A leucine on one of the target's helices lay beneath a valine and a proline of the starting nanobody (VHH), with small nonpolar residues nearby and charged ones around the edge of the site. The target was 2,3-dihydroxy-2,3-dihydro-phenylpropionate dehydrogenase from Enterobacteriaceae, and the sequence used may represent only one domain of it.

Target sequence: MSDLHNESIFITGGGSGLGLALVERFIEEGAQVATLELSAAKVASLRQRFGEHILAVEGNVTCYADYQRAVDQILTRSGKLDCFIGNAGIWDHNASLVNTPAERLETGFHELFNVNVLGYLLGAKACAPALIASEGSMIFTLSMADISSSTLTGA

Starting nanobody, 120 residues: DVQLVESGGGLVQAGGSLGLSCAASGTDISFFKMGWYRQAPGKQREMVATSRRRRPTEYADSAKGRFTISRDNAKNTVYLQMNSLKPEDTAVYYCNYGKVVPGPGLKDYWGQGTQVTVSS

Predicted complex (target, then binder):
């Protein structure tokens, strides 16, 4: 038995990209997966695709109360939280590398990076008491590839 | 409904051994932390041993080297093997399972306990 069976996993940004890939894999391995996702459309898609195996909560990773609501739902459903995965946000893919002055690229990077780090900190803060009580762990993804690839292609 | 039923208690002479069992129903113990606690007359309930799914077992100082907690997930049962028993080990022994609930808080489930009496 491969073996996240009945592990309680909370990942942010599970509706697309790396987050969705992780959600799919964890569910395949038997985990109880929850995610906090800003897009109502992505929440609906997750629910349709994974049914009862996903707890998809609509909310903003920069909103502490949204994390608290998600954690409460996780604990009601699973009685524990084994792992929190802070997943990097989606960077702005519409910025034009060629047309953006270098100092604005630096400022824009710091603003987006700071927002994504805030989401990790708020998630860690909201999950820590439940993780401590459950003897769980935290994992944080850092993906500069989303920033670099989109920026360099001029998309 | 979660139920925990301890058994195996009894009277034993100092230096002896005794094995306790805790049969669980209404939950699958393989996914949770399980513990043994004891309460001597006039004292507060104290942890004796805690079995964790993927972490080292934890023992109270008074139990280290003498007691061994184990589990058989297929039988949904947790055990406490007690060796080199002392009169100070006399207590009611309880099996414990807990959920984390919103708040967060702990909701503990306990068995009715099994009496262990160690005579000198």
């Amino acid at each position: 038995m491969s073996d996240l069976h009945n592990e309680s996993i909370f990942i942010t940004g599970g509706g697309s990209g790396l987050g969705l890939a992780l959600v799919e894999r964890f569910i395949e391995e038997g985990a109880q997966v929850a995610t906090l996702e800003l897009s109502a459309a992505k929440v609906a898609s997750l629910r349709q695709r994974f049914g009862e195996h996903i707890l998809a909560v609509e909310g903003n990773v920069t909103c502490y109360a949204d994390y608290q609501r998600a954690v409460d739902q996780i604990l009601t459903r699973s009685g524990k939280l084994d792992c929190f995965i802070g997943n990097a946000g989606i960077w702005d893919h519409n910025a034009s590398l060629v047309n953006t002055p270098a100092e604005r690229l630096e400022t824009g990077f710091h603003e987006l990076f700071n927002v994504n780090v805030l989401g990790y900190l708020l998630g860690a803060k909201a999950c820590a008491p439940a993780l401590i009580a459950s003897e769980g762990s935290m994992i944080f993804t850092l993906s500069m590839a989303d920033i670099s690839s989109s920026t360099l292609t001029g998309a | 409904d979660v139920q925990l039923v301890e058994s195996g208690g009894g009277l034993v002479q100092a230096g002896g051994s005794l094995g306790l069992s805790c049969a669980a129903s209404g939950t699958d113990i393989s996914f949770f932390k399980m513990g043994w606690y004891r309460q001597a007359p006039g004292k507060q309930r104290e942890m004796v041993a805690t079995s964790r799914r993927r972490r080292p077992t934890e023992y109270a100082d008074s139990a280290k080297g003498r007691f061994t907690i184990s589990r058989d997930n297929a039988k949904n049962t947790v055990y406490l093997q007690m060796n080199s028993l002392k009169p100070e080990d006399t207590a009611v022994y309880y099996c414990n399972y807990g959920k984390v609930v919103p708040g967060p808080g702990l909701k503990d489930y306990w068995g009715q306990g099994t009496q262990v009496t160690v005579s000198s």

All structures and binding effects described here were predicted by computation, and none was measured in a laboratory. Residues are numbered sequentially along each chain, not by an antibody convention.

In the starting model, the binder's CDR3 loop laid V100, P102 and P104 across that leucine, target L75, and its surroundings. CDR1 supplied the rings of F31 and F32, while R52 and R53 of CDR2 formed salt bridges with target E135 and E7, respectively. Each mutant was made from, and compared with, the incumbent, meaning the best design up to that point.

The first mutant carried P102I, replacing a CDR3 proline that rested against target D72 and L75. It ranked far worse than the starting design. No reliable bound arrangement emerged, so the isoleucine's contacts were unknown. Both residues are nonpolar, but only proline ties its side chain back to the backbone, and the loop may have needed that restraint or that compact shape.

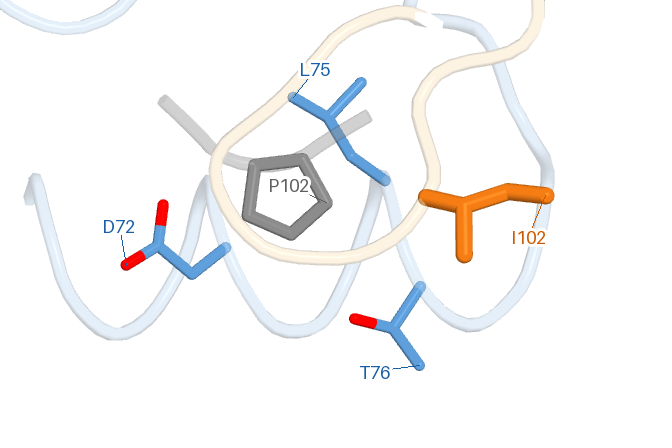
Substitution P102I beside target D72, L75 and T76, with the old side chain gray, the new one orange and target residues blue. The close-ups each come from a single predicted structure, whose polar contacts are dashed; the text follows the consensus of the predictions, so the two can differ.

In CDR1, F32Y added a hydroxyl to a ring that lay against target K80. The result was a predicted loss, and the starting design stayed. The mutant could not be placed on the target with confidence. A hydroxyl that gives up water at an interface generally needs a hydrogen-bond partner in return, and this one may have lacked a well-positioned partner.

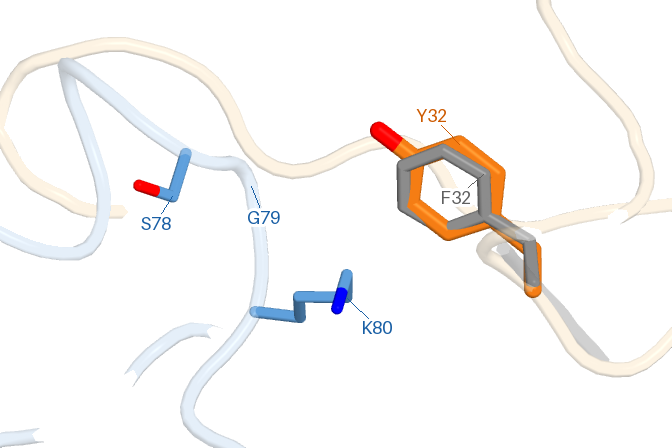
Substitution F32Y with target S78, G79 and K80.

P102L put leucine in place of the proline touching target D72 and L75. This mutant came out far behind in the prediction, with no trustworthy binding geometry. Leucine branches farther from the backbone than isoleucine does, so the position of the branch was probably not the main difficulty. Both substitutions added bulk and removed the proline ring.

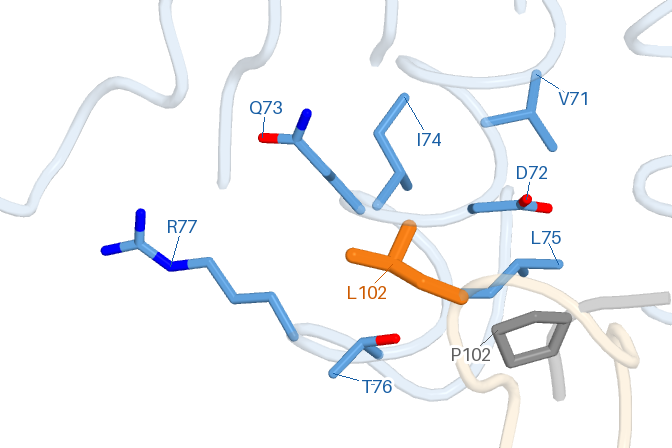
Substitution P102L against the target stretch from V71 to R77.

L106I altered a CDR3 residue that had no persistent contact with the target. The mutant ranked better and became the incumbent. Isoleucine made no persistent contact either, so the contacts did not explain the gain. An indirect effect on the loop's shape was possible, since branching close to the backbone narrows the conformations a residue prefers.

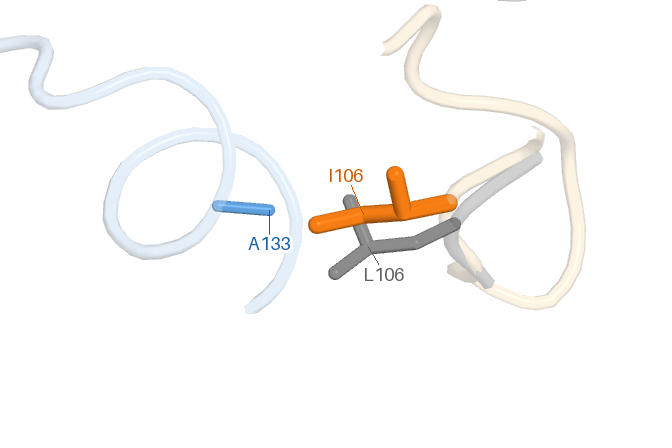
Substitution L106I with target A133.

On the new incumbent, P104Y exchanged the CDR3 proline that sat against target P129 and A130 for tyrosine. A large predicted loss followed, and the model settled on no dependable complex. Proline and alanine offer a compact nonpolar surface, which a small ring presumably matched better than a long aromatic side chain. The loop may also have lost useful stiffness.

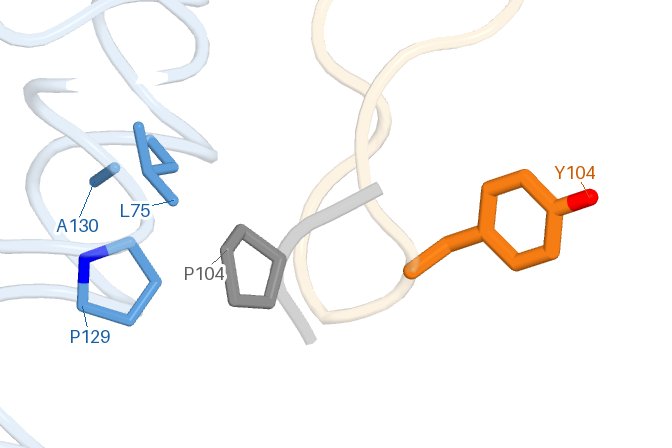
Substitution P104Y near target L75, P129 and A130.

F32Y was then made alongside the retained I106, in a design where the binder's F32 touched target G79 and K80. It ranked worse than the incumbent. The tyrosine stayed against K80 and formed a hydrogen bond to the backbone of target S78. In this geometry the bond apparently did not repay the cost of accommodating the hydroxyl, a reminder that a new hydrogen bond need not improve a design.

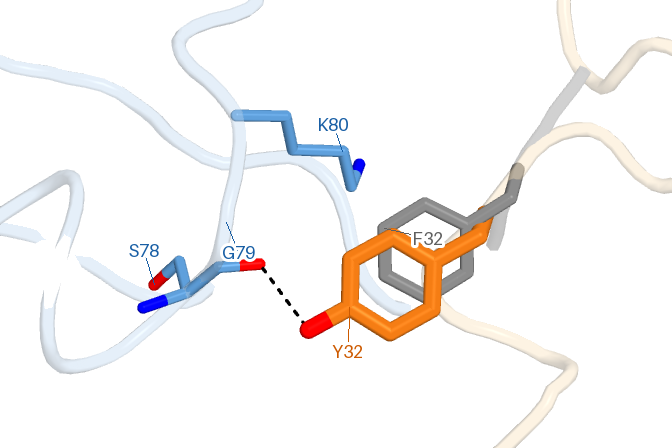
Substitution F32Y beside target S78, G79 and K80.

P102I was also repeated in this background, where the proline still met target D72 and L75. The mutant fell far behind in the prediction, and its position on the target was uncertain. Whatever L106I had changed in CDR3, it had evidently not made this proline easier to replace.

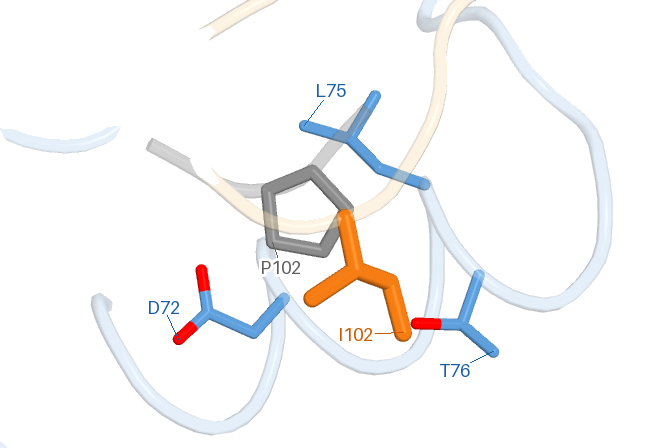
Substitution P102I with target D72, L75 and T76.

F31K replaced a CDR1 ring that leaned on target N6 with a flexible, positively charged chain. The predicted loss was large, and no credible bound structure was obtained. Removing a broad packing surface may have been enough to cause it, though the new charge could also have been repelled by nearby target K80.

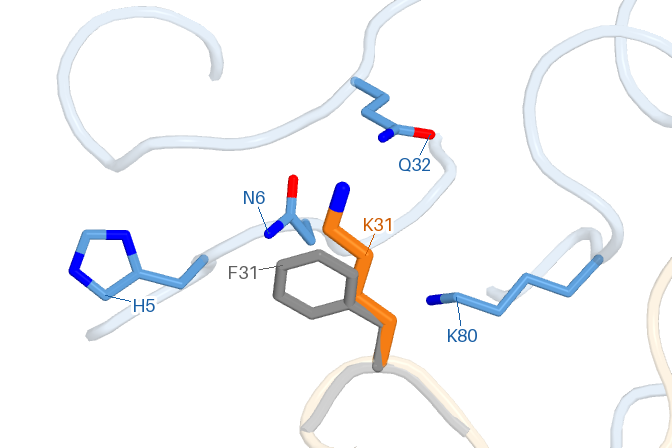
Substitution F31K among target H5, N6, Q32 and K80.

V100F enlarged a CDR3 residue that nestled against target L75 and A133 while its backbone hydrogen-bonded to the backbone of target G79. This mutant ranked far worse, and its contacts could not be assigned reliably. With the two main chains so close, there was probably little room for a phenyl ring unless the loop moved away.

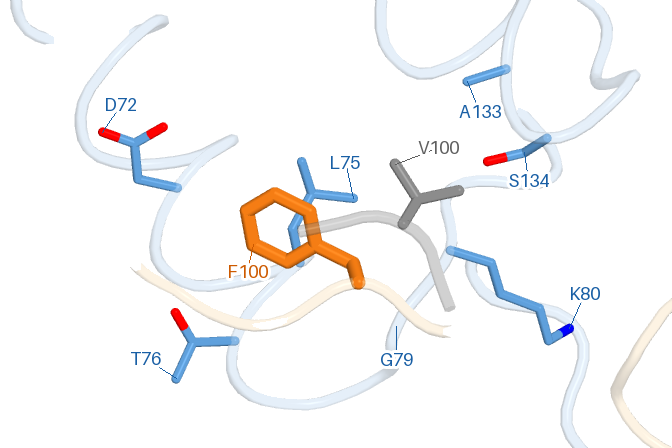
Substitution V100F with target L75, G79, A133 and their neighbors.

P104R introduced arginine where the binder's proline met target P129 and A130. It came out far behind the incumbent in the prediction, without a well-defined complex. Neither of those target residues offers a charge to pair with arginine. Together with P104Y, the result suggested that this position suited a small, rigid, nonpolar residue.

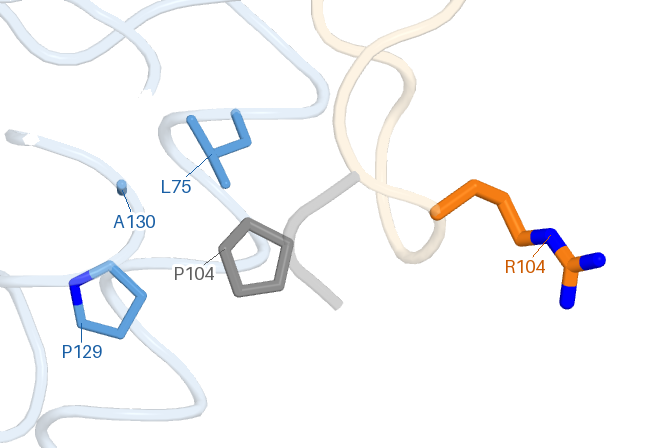
Substitution P104R near target L75, P129 and A130.

M34V shortened a CDR1 residue that made no lasting contact with the target. It brought a predicted gain, and the incumbent now carried M34V+L106I. The valine made no lasting contact of its own, but the interface shifted around it. Binder F31 left target N6 for G79 and K80, and binder F32 reached target A133. Binder R53 lost its salt bridge to target E7, and binder K99 no longer touched target G79. The smaller, branched side chain probably changed how CDR1 was supported and thus how the nanobody sat on the site.

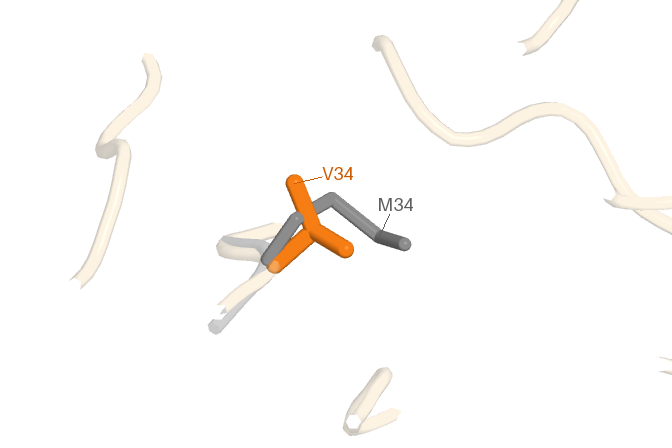
Substitution M34V, with no target residue close enough to be drawn.

G103K placed lysine between the two CDR3 prolines, where the glycine backbone had hydrogen-bonded to target D72. The mutant ranked far worse, and no convincing binding mode was found. Although lysine might seem a natural partner for aspartate, glycine can adopt backbone angles that other residues resist. The turn presenting that hydrogen bond may have depended on them.

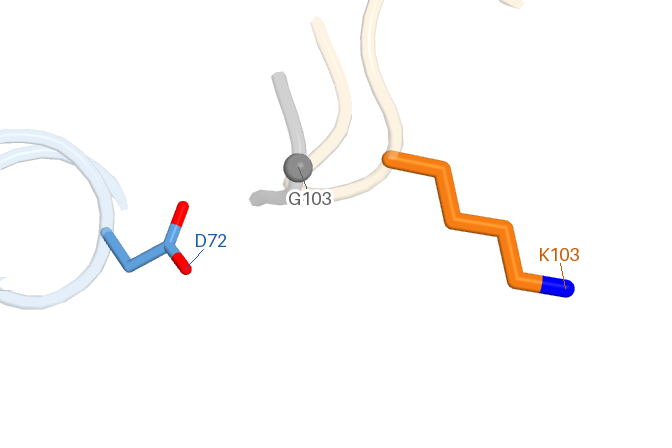
Substitution G103K beside target D72.

V100Y put tyrosine in place of the valine, which in this incumbent touched target L75 and A130. The prediction showed a large loss. The tyrosine itself reached more of the surface, touching target L75, P129, A130 and A133. However, binder G103 lost its hydrogen bond to target D72, and binder P104 lost contact with target P129. The ring seemed to gain its contacts by displacing the rest of the loop, consistent with the crowding inferred for V100F.

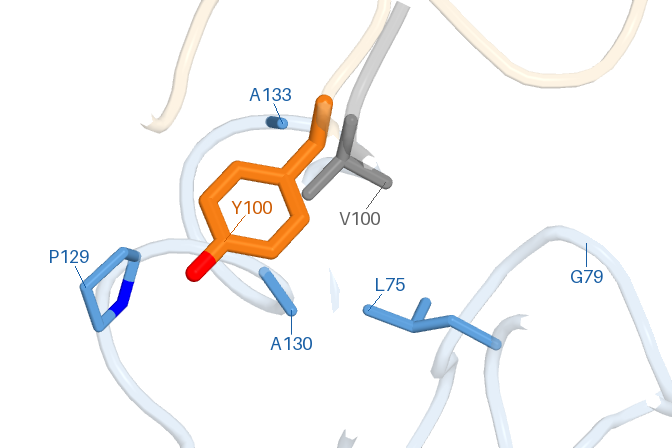
Substitution V100Y among target L75, G79, P129, A130 and A133.

With P102F, an aromatic ring replaced the proline lying on target D72 and L75. This mutant ranked far worse and yielded no reliable placement. Isoleucine, leucine and phenylalanine had now fared alike, suggesting that extra hydrophobic surface could not make up for proline's shape and backbone constraint.

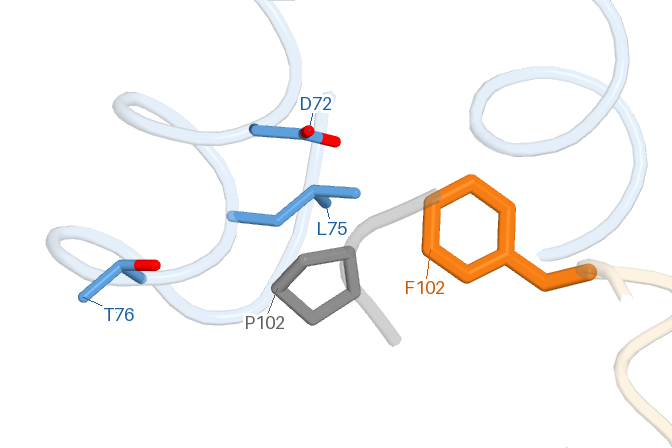
Substitution P102F with target D72, L75 and T76.

In CDR2, R55H changed an arginine that lay along target E135 and hydrogen-bonded to it through its own backbone. The mutant came out far behind in the prediction, with its bound geometry unresolved. Histidine could in principle keep a backbone bond, so the side chain was the likelier cause. Being shorter and mostly neutral, it may have offered poorer packing and less attraction to this acidic edge.

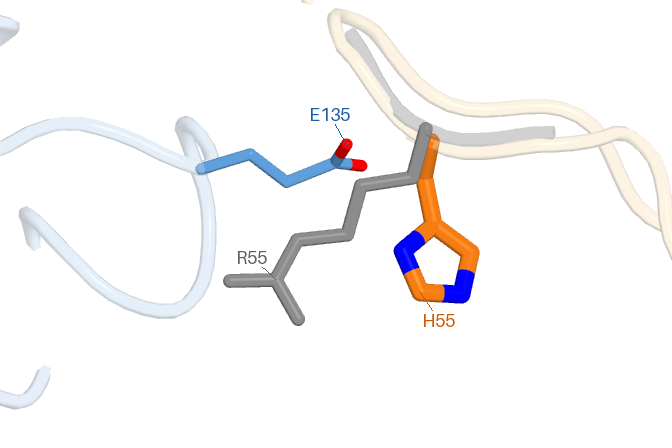
Substitution R55H beside target E135.

V100L lengthened by one carbon the side chain resting on target L75 and A130. The ranking was essentially unchanged, and the incumbent kept its valine. Leucine preserved those contacts and also reached target A133. The position thus appeared to tolerate a modestly larger aliphatic residue, though the added contact brought no evident benefit.

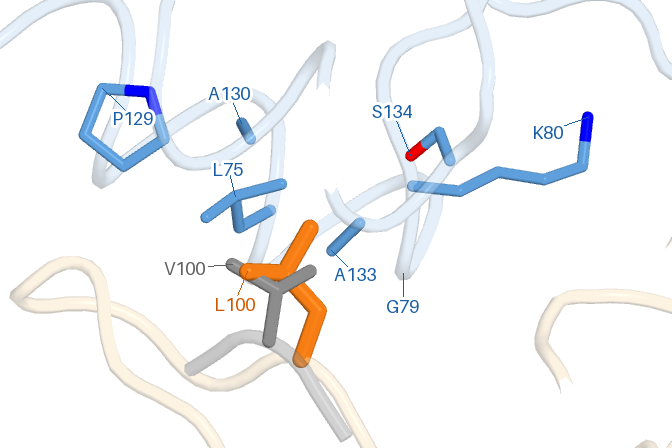
Substitution V100L with target L75, A130, A133 and their neighbors.

R53P removed a CDR2 arginine that formed a salt bridge with target D82, lay against target S134 and hydrogen-bonded to that serine's backbone. Its own backbone bonded to target E135, and its charge sat near the like charge of target K80. The substitution produced a large predicted loss and no dependable complex. Any relief from repulsion was probably outweighed, since proline lacks arginine's charge and reach, has no backbone NH to donate, and could distort the loop.

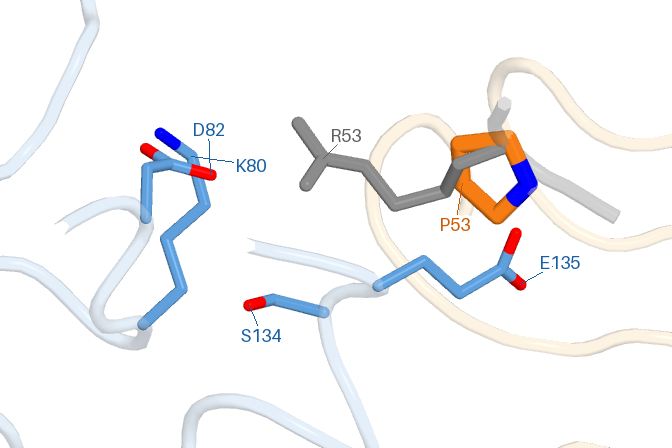
Substitution R53P among target K80, D82, S134 and E135.

F32Y was made in the M34V+L106I background, where the binder's phenylalanine touched target K80, A133 and S134. It came out ahead in the prediction and became the incumbent. The tyrosine kept all of that packing and added a hydrogen bond to the backbone of target G79, rather than S78 as before. Only M34V distinguished this mutant from the previous F32Y mutant, so the shifted seating of CDR1 had probably brought the hydroxyl to a more suitable partner.

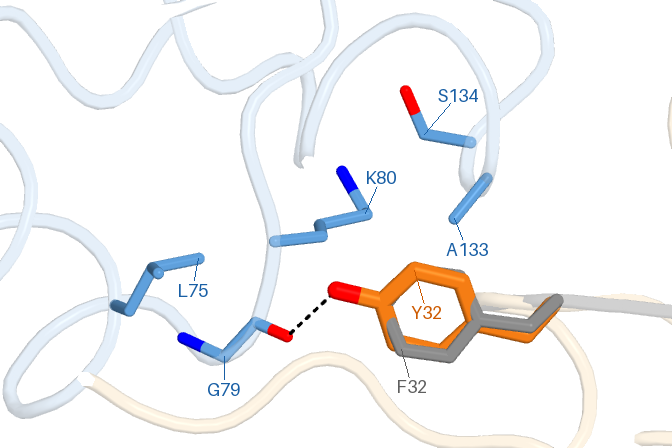
Substitution F32Y with target L75, G79, K80, A133 and S134.

The best design overall was F32Y+M34V+L106I. It ranked far better than the starting nanobody, and its interface was predicted with moderate confidence.

Final sequence: DVQLVESGGGLVQAGGSLGLSCAASGTDISFYKVGWYRQAPGKQREMVATSRRRRPTEYADSAKGRFTISRDNAKNTVYLQMNSLKPEDTAVYYCNYGKVVPGPGIKDYWGQGTQVTVSS

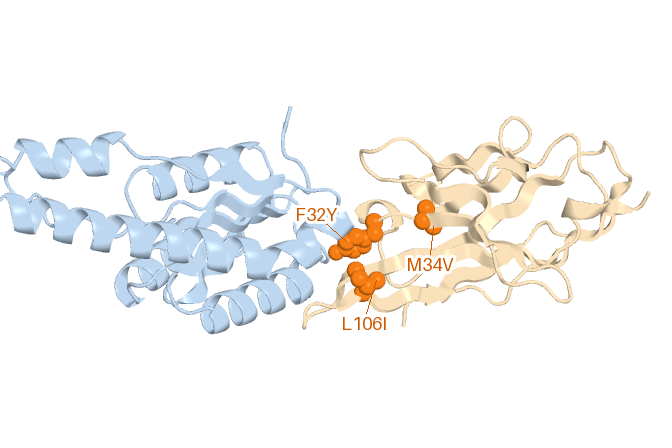
The whole final complex, with the target pale blue, the binder pale orange and the side chains changed by F32Y+M34V+L106I as orange spheres.

Against this target, the predictions favored a compact CDR3 over the helical surface formed by target D72, L75, P129 and A130. That meant valine or leucine at binder position 100, prolines at 102 and 104, and glycine at 103 with its backbone bonded to the aspartate. Over target G79 and K80 they favored aromatic residues at binder positions 31 and 32, with tyrosine preferred at 32 only once V34 was present. The acidic edge was met by the binder's CDR2 arginines: in the final model R52 paired with target E135, R53 with target D82, and R54 with target E7 and D82, while R55 lay against target E135. Of these arginines, only R53 and R55 were tested by substitution.

The predictions disfavored aromatic bulk at binder position 100, larger residues in the proline-glycine-proline turn, lysine at 31, proline at 53 and histidine at 55. They favored keeping the closely fitted contact residues and supporting them with valine at 34 and isoleucine at 106, two branched side chains that had no steady contact with the target themselves.